Client: A lysine at the tip of a loop, the kind that usually carries a lipoyl cofactor, marks this site on a domain of the dihydrolipoyllysine-residue acetyltransferase component of bacterial pyruvate dehydrogenase complex.

The target sequence is: MTKEITLPRLGETMEEGKISKWIIKEGDSFARGQIIAEIETDKTTVELPALEDGTLKKIVAPEGQDTKVGEVIALVE

The starting 76-residue minibinder is: MSREDVERFLKSLSKSDFEFLEMDALRVIRIGGEANGMLFFNLVEEVLRKYGYDLSDEESIQRAKIMIEIFKELNQ

Predicted starting complex, target first:
Amino acid sequence: MTKEITLPRLGETMEEGKISKWIIKEGDSFARGQIIAEIETDKTTVELPALEDGTLKKIVAPEGQDTKVGEVIALVE
Amino acid sequence: MSREDVERFLKSLSKSDFEFLEMDALRVIRIGGEANGMLFFNLVEEVLRKYGYDLSDEESIQRAKIMIEIFKELNQ
Repeated sequence: MTKEITLPRLGETMEEGKISKWIIKEGDSFARGQIIAEIETDKTTVELPALEDGTLKKIVAPEGQDTKVGEVIALVE
Repeated sequence: MSREDVERFLKSLSKSDFEFLEMDALRVIRIGGEANGMLFFNLVEEVLRKYGYDLSDEESIQRAKIMIEIFKELNQ
């Protein structure tokens, strides 16, 4: 079943951020807790862990694209 | 919200959910910073929702802060 990962709010006033690096690529399997991306905010970079085991189906927000909090960044299954 | 309520919630979790929250809490404890804390709050909210809690953001944040303290003590 395909699920969406969205860009989380990582600062009180944060409206936008971006994926600075996708650690995994489309087609890769990952385990819950595995770091799958780095998210850049205006203040810092954080590592994004997977909430569940899965497979990265599609990168929706490519590296460097300004993305709003709550927008879809990836499709997983 | 009391610490006892949070401890009760943590004891109610599946092993997988507990270990996931513990791993993420330890990341916040080790690295610190507003962004890592906010990420943990989001993850806690997702787990709370899975268990049928429909808490306000403020209530979820309070639970997450208490969880950080609990995990600090458990991993000293």

Consultant: That lysine is the target's K43. Nearby lie its loop from P8 to E12 and its strand from V46 to P49, with R32, G33 and L51 further along the site. Every structure and outcome here is a model's prediction, with no binding measurements behind it.

Client: Take the starting binder as the parent sequence. Consider S to P at position 16 and E to K at position 34. Do they raise, lower, or preserve binding?

Consultant: They lower predicted binding sharply, so the parent sequence stays. Binder S16 hydrogen-bonds to target R32, while binder E34 hydrogen-bonds to the backbone of target E12 and forms a salt bridge with K43. Proline lacks the hydroxyl and lysine reverses the charge. Either could be responsible, and the model cannot place this candidate reliably.

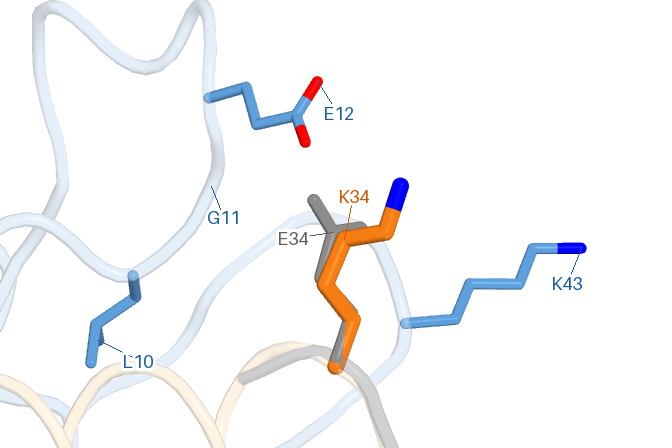
E to K at position 34 near target L10, G11, E12 and K43, with the old side chain gray, the new one orange and target residues blue. Only one of the repeated predictions is pictured each time, with dashes for its possible hydrogen bonds; the text goes by what most predictions agree on, which may be fewer bonds.

Client: Classify the effect of I to V at position 29 with L to F at position 43: enhancing, neutral, or detrimental?

Consultant: Enhancing, by prediction, and this becomes the parent sequence. Binder L43 rests on target L51, whereas the larger F43 ring reaches P49 too. Binder L39 also picks up target P8 and L48. Position 29 has no lasting target contact either way, so fuller hydrophobic packing is the likelier explanation, though the edits are not separated.

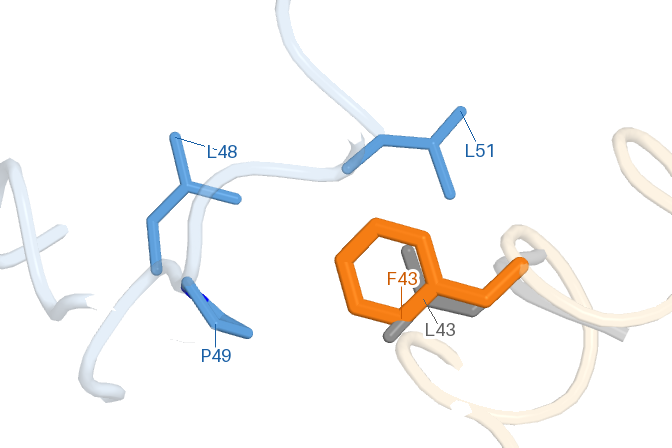
L to F at position 43, with target L48, P49 and L51.

Client: Could you tell me whether N to H at position 36 damages the interface?

Consultant: No, it likely benefits binding, and it carries forward. Asparagine only grazes target V46, while histidine lies against it, plausibly because a ring offers more surface. Binder R27 gains a hydrogen bond to the backbone of target E47, and binder F20 reaches A50, though binder M23 leaves G33.

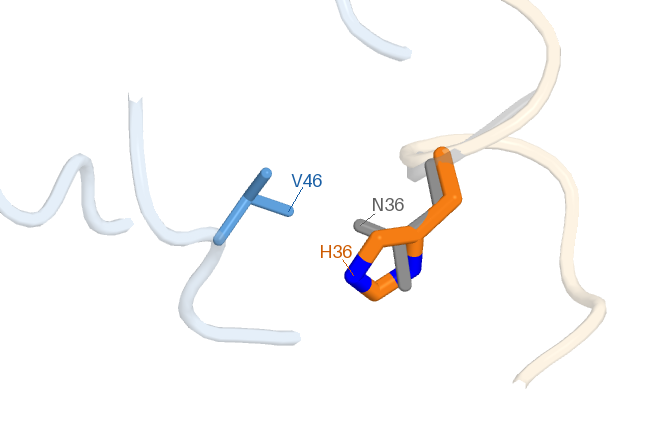
N to H at position 36, beside target V46.

Client: Consider A to M at position 35 and E to I at position 46. Does binding rise, fall, or hold?

Consultant: It is predicted to fall steeply, with no dependable binding arrangement, so both are dropped. Binder A35 lightly touches target L10, T44 and V46, and methionine may not fit there. Binder E46 lies against target L51, and branched isoleucine could disturb that part of the helix. Neither explanation is isolated.

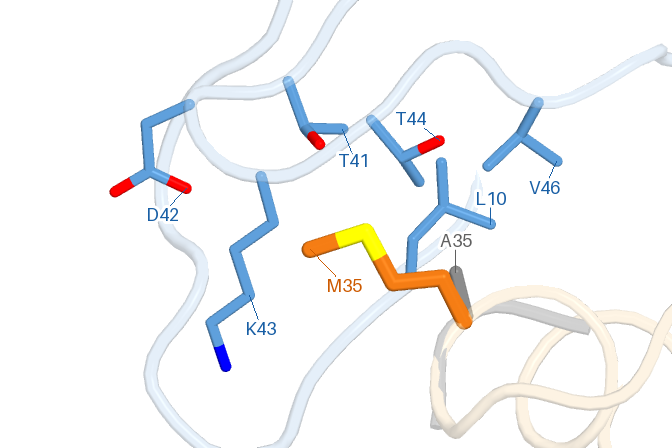
A to M at position 35, among target L10, T41, D42, K43, T44 and V46.

Client: How would you classify D to Q at position 24 with I to K at position 61?

Consultant: As enhancing in the model, giving a new parent sequence. Binder D24 hardly reaches target P49, but the longer, neutral glutamine settles against it. On the fourth helix, I61 has no stable target contact, while K61 forms a salt bridge with target E12. Either gain could outweigh the packing lost elsewhere, such as binder F20 on target A50.

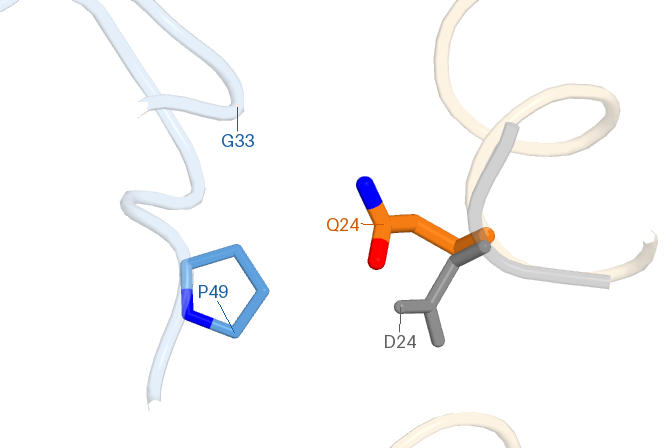
D to Q at position 24, with target G33 and P49.

Client: Do S to F at position 16 and E to P at position 34 damage the interface?

Consultant: Yes, binding likely suffers badly, and neither is kept. Binder S16 holds target R32 through hydrogen bonds, while phenylalanine merely brushes it. Proline gives up binder E34's contacts with target G11, E12 and K43, only skimming L10. Both ends of the interface lose polar anchors, which probably explains the drop.

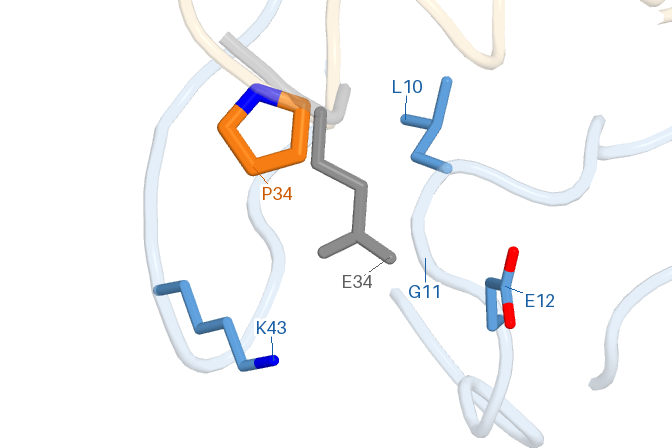
E to P at position 34, near target L10, G11, E12 and K43.

Client: Consider F to R at position 20 and M to K at position 38. What happens to binding?

Consultant: Predicted binding is far lower, and the parent sequence stands. Binder F20 covers target R32, G33 and L51, while binder M38 lies along R9, L10 and G11. The edits put positive charges into hydrophobic contacts, each near a target arginine. That may be why no convincing complex emerges.

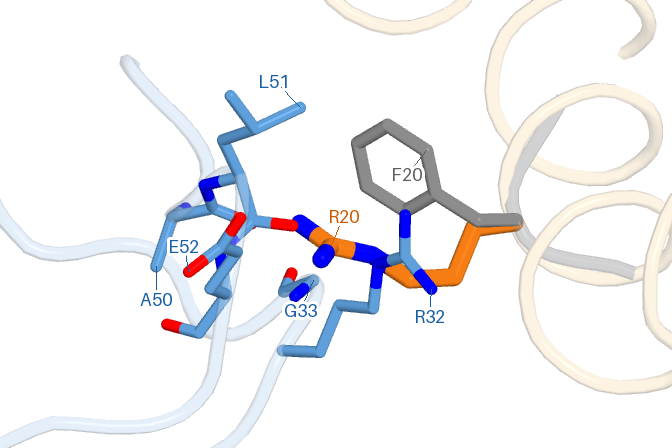
F to R at position 20, with the candidate laid onto the earlier design's pose beside target R32, G33, A50, L51 and E52.

Client: Classify Q to Y at position 24, R to E at position 27 and M to L at position 38 together.

Consultant: Strongly detrimental, as modelled, so none carries forward. Tyrosine keeps glutamine's contact with target P49. Glutamate loses binder R27's hydrogen bond to the backbone of target E47, which a carboxylate cannot donate. Leucine retains target L10 and G11 but misses R9, which methionine reaches. Any of the three may contribute.

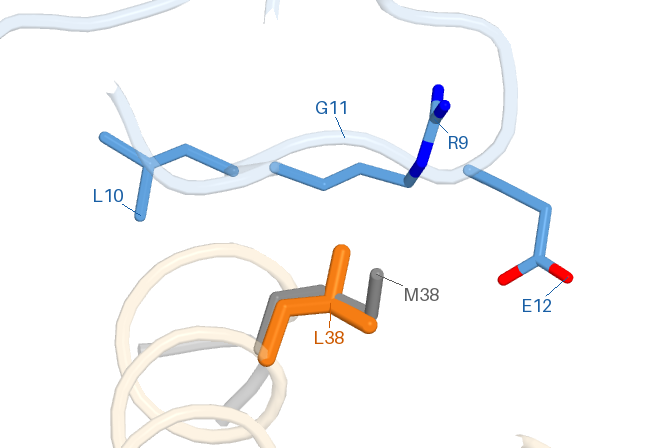
M to L at position 38, along target R9, L10, G11 and E12.

Client: Is the interface harmed by G to L at position 37, E to A at position 46 and S to L at position 60?

Consultant: No, binding likely benefits, and all three enter the parent sequence. Alanine keeps glutamate's contact with target L51, without the charge. Positions 37 and 60 make no regular target contact before or after. Binder R27 gains a salt bridge with target E47, and binder M38 extends to E12. Leucine and alanine favor helices, so a steadier binder is one possible cause.

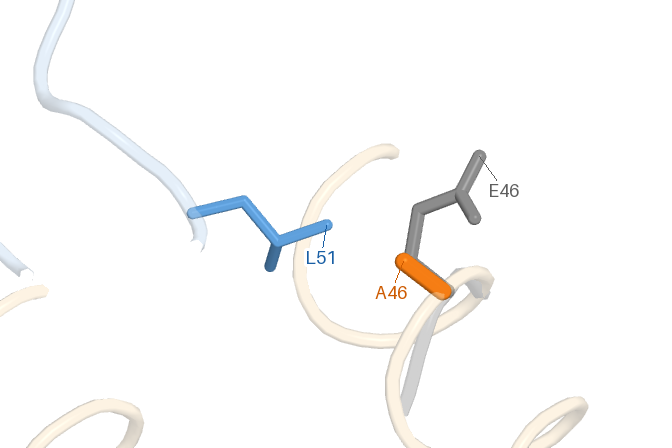
E to A at position 46, beside target L51.

Client: Consider L to V at position 39. Does it raise, lower, or preserve binding?

Consultant: It lowers expected binding greatly and is discarded. Binder L39 nestles against target P8, L10 and P49, while valine only grazes L10, V46 and P49. Binder R27's hydrogen bond to the backbone of target E47 goes too. Both side chains are hydrophobic, so leucine's reach seems to be what matters.

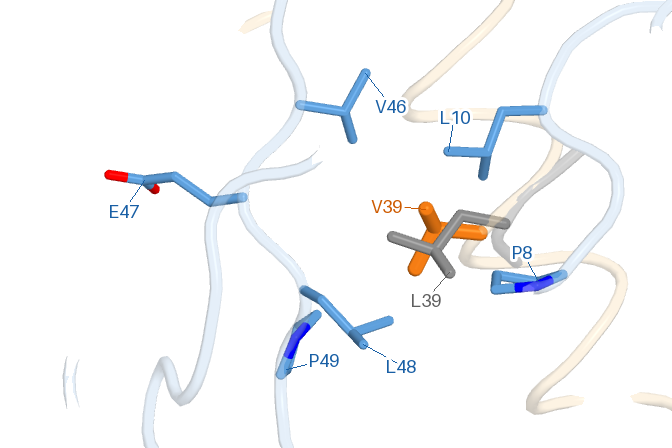
L to V at position 39, with target P8, L10, V46, E47, L48 and P49.

Client: Is E to L at position 34 enhancing, neutral, or detrimental?

Consultant: Detrimental, by prediction, so glutamate stays. In this parent sequence, E34 rests on target G11 and hydrogen-bonds to the backbone of E12. Leucine cannot form that bond and makes only glancing contact with the loop. This lone edit suggests the polar tip is useful despite target E12's like charge.

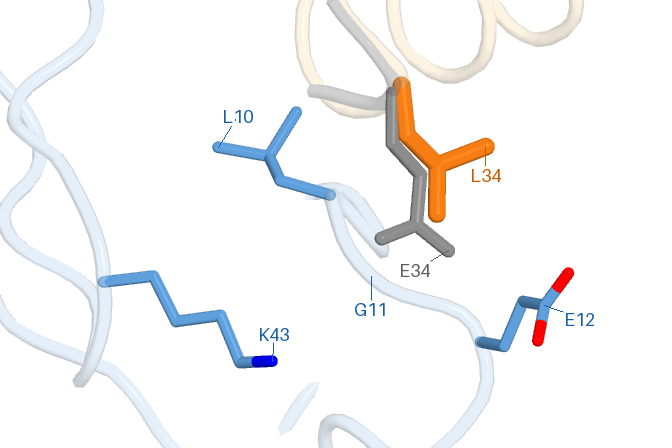
E to L at position 34, near target L10, G11, E12 and K43.

Client: Can you tell me whether F to L at position 20 and E to D at position 34 damage the interface?

Consultant: Yes, binding likely suffers heavily, and the parent sequence is unchanged. Leucine keeps target R32 but loses the ring's contacts with G33 and L51. Aspartate retains glutamate's charge, yet loses target G11 and the hydrogen bond to E12. Both replacements appear too small, although their shares are unknown.

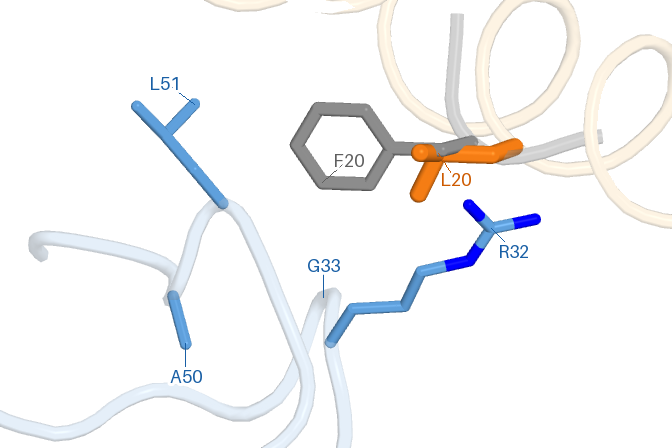
F to L at position 20, with target R32, G33, A50 and L51.

Client: Consider D to E at position 17 with F to L at position 20. Which way does binding go?

Consultant: Far down in the prediction, so both are set aside. Binder D17 forms a salt bridge with target R32, which the longer glutamate scarcely meets. Leucine again loses target G33 and L51, and binder S16's hydrogen bonds to R32 vanish. The hold on that arginine seems to need exact geometry.

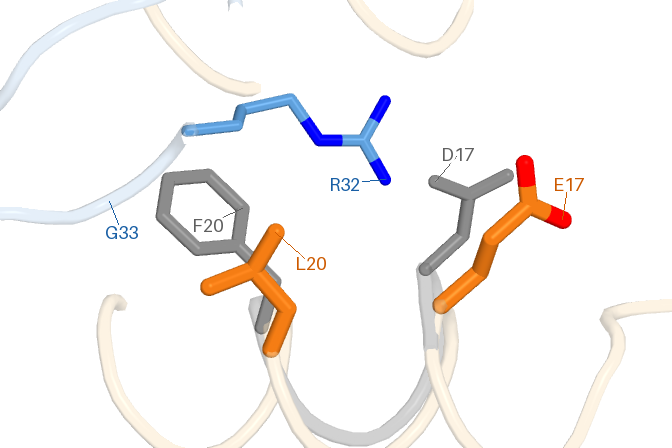
F to L at position 20 and D to E at position 17, with the old binder laid onto the new pose near target R32 and G33.

Client: Classify V to I at position 47, K to E at position 65 and I to V at position 68.

Consultant: Roughly neutral, as computed, and the parent sequence is retained. Binder V47 brushes target R32, and isoleucine adds only a faint touch on L51. Positions 65 and 68 have no persistent target contact in either form, consistent with so little change.

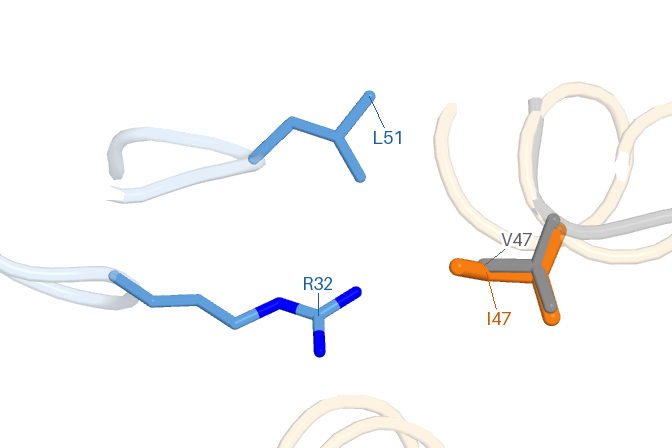
V to I at position 47, near target R32 and L51.

Client: Do Q to I at position 24, E to R at position 34 and N to L at position 42 hurt the interface?

Consultant: Yes, binding likely suffers, so these are not adopted. Isoleucine still meets target P49, and position 42 barely reaches P8 either way. Arginine trades glutamate's G11 contact and backbone hydrogen bond for packing and a salt bridge with target E12. That pairing may be a poor exchange, but binder L39 also loses target P8, and no edit is isolated.

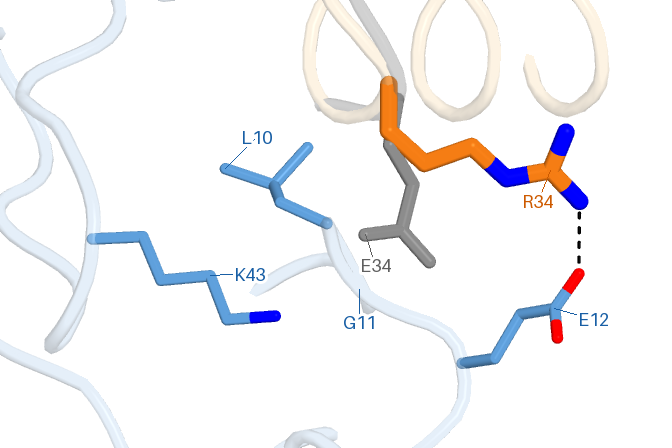
E to R at position 34, near target L10, G11, E12 and K43.

Client: Consider Q to F at position 24. Does it raise, lower, or preserve binding?

Consultant: It lowers modelled binding by a wide margin and is left out. Phenylalanine keeps glutamine's contact with target P49 and adds G33. However, binder R27 loses its hydrogen bond to the backbone of target E47, and binder L39 loses P8. The ring may push the partners out of alignment, which would also fit the tyrosine candidate.

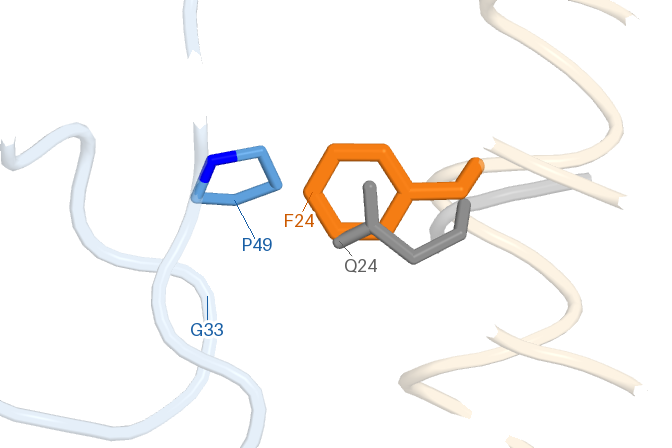
Q to F at position 24, with target G33 and P49.

Client: Which design is best overall?

Consultant: The parent sequence carrying V29, F43, H36, Q24, K61, L37, A46 and L60. Its predicted binding is far better than the start's, and its interface is modelled with confidence.

Its sequence is: MSREDVERFLKSLSKSDFEFLEMQALRVVRIGGEAHLMLFFNFVEAVLRKYGYDLSDEELKQRAKIMIEIFKELNQ

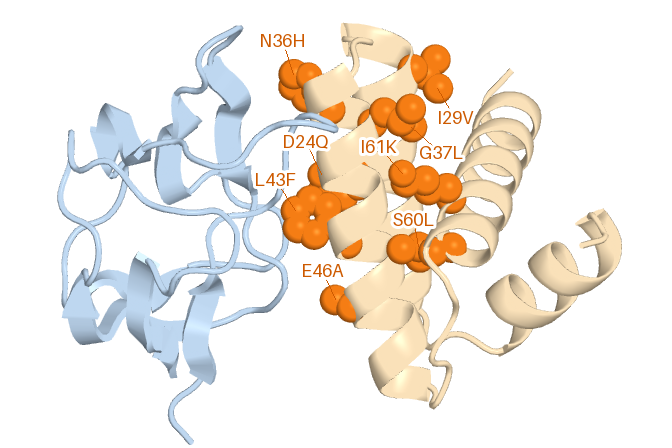
The whole final complex, with the target pale blue, the binder pale orange and side chains that differ from the start as orange spheres.

Client: What does this target want from a binder?

Consultant: The predictions favor a closely fitted hydrophobic center. Binder L39 spans target P8, L10 and P49, with M38 along the loop and a small A35 on L10. Rings suit binder positions 20, 36 and 43, covering target G33 and L51, V46, and P49 respectively. Binder Q24 also rests on P49, and A46 on L51.

Around that center, they favor precisely placed polar groups: binder S16 and D17 for target R32, binder R27 for E47, and binder E34 and K61 for the backbone and side chain of E12.

They argue most directly against shortening binder L39, putting an aromatic ring at 24, or making 34 hydrophobic. Combined edits also caution against shrinking F20, enlarging A35, placing positive charge at 20 or 38, and disturbing the hold on target R32.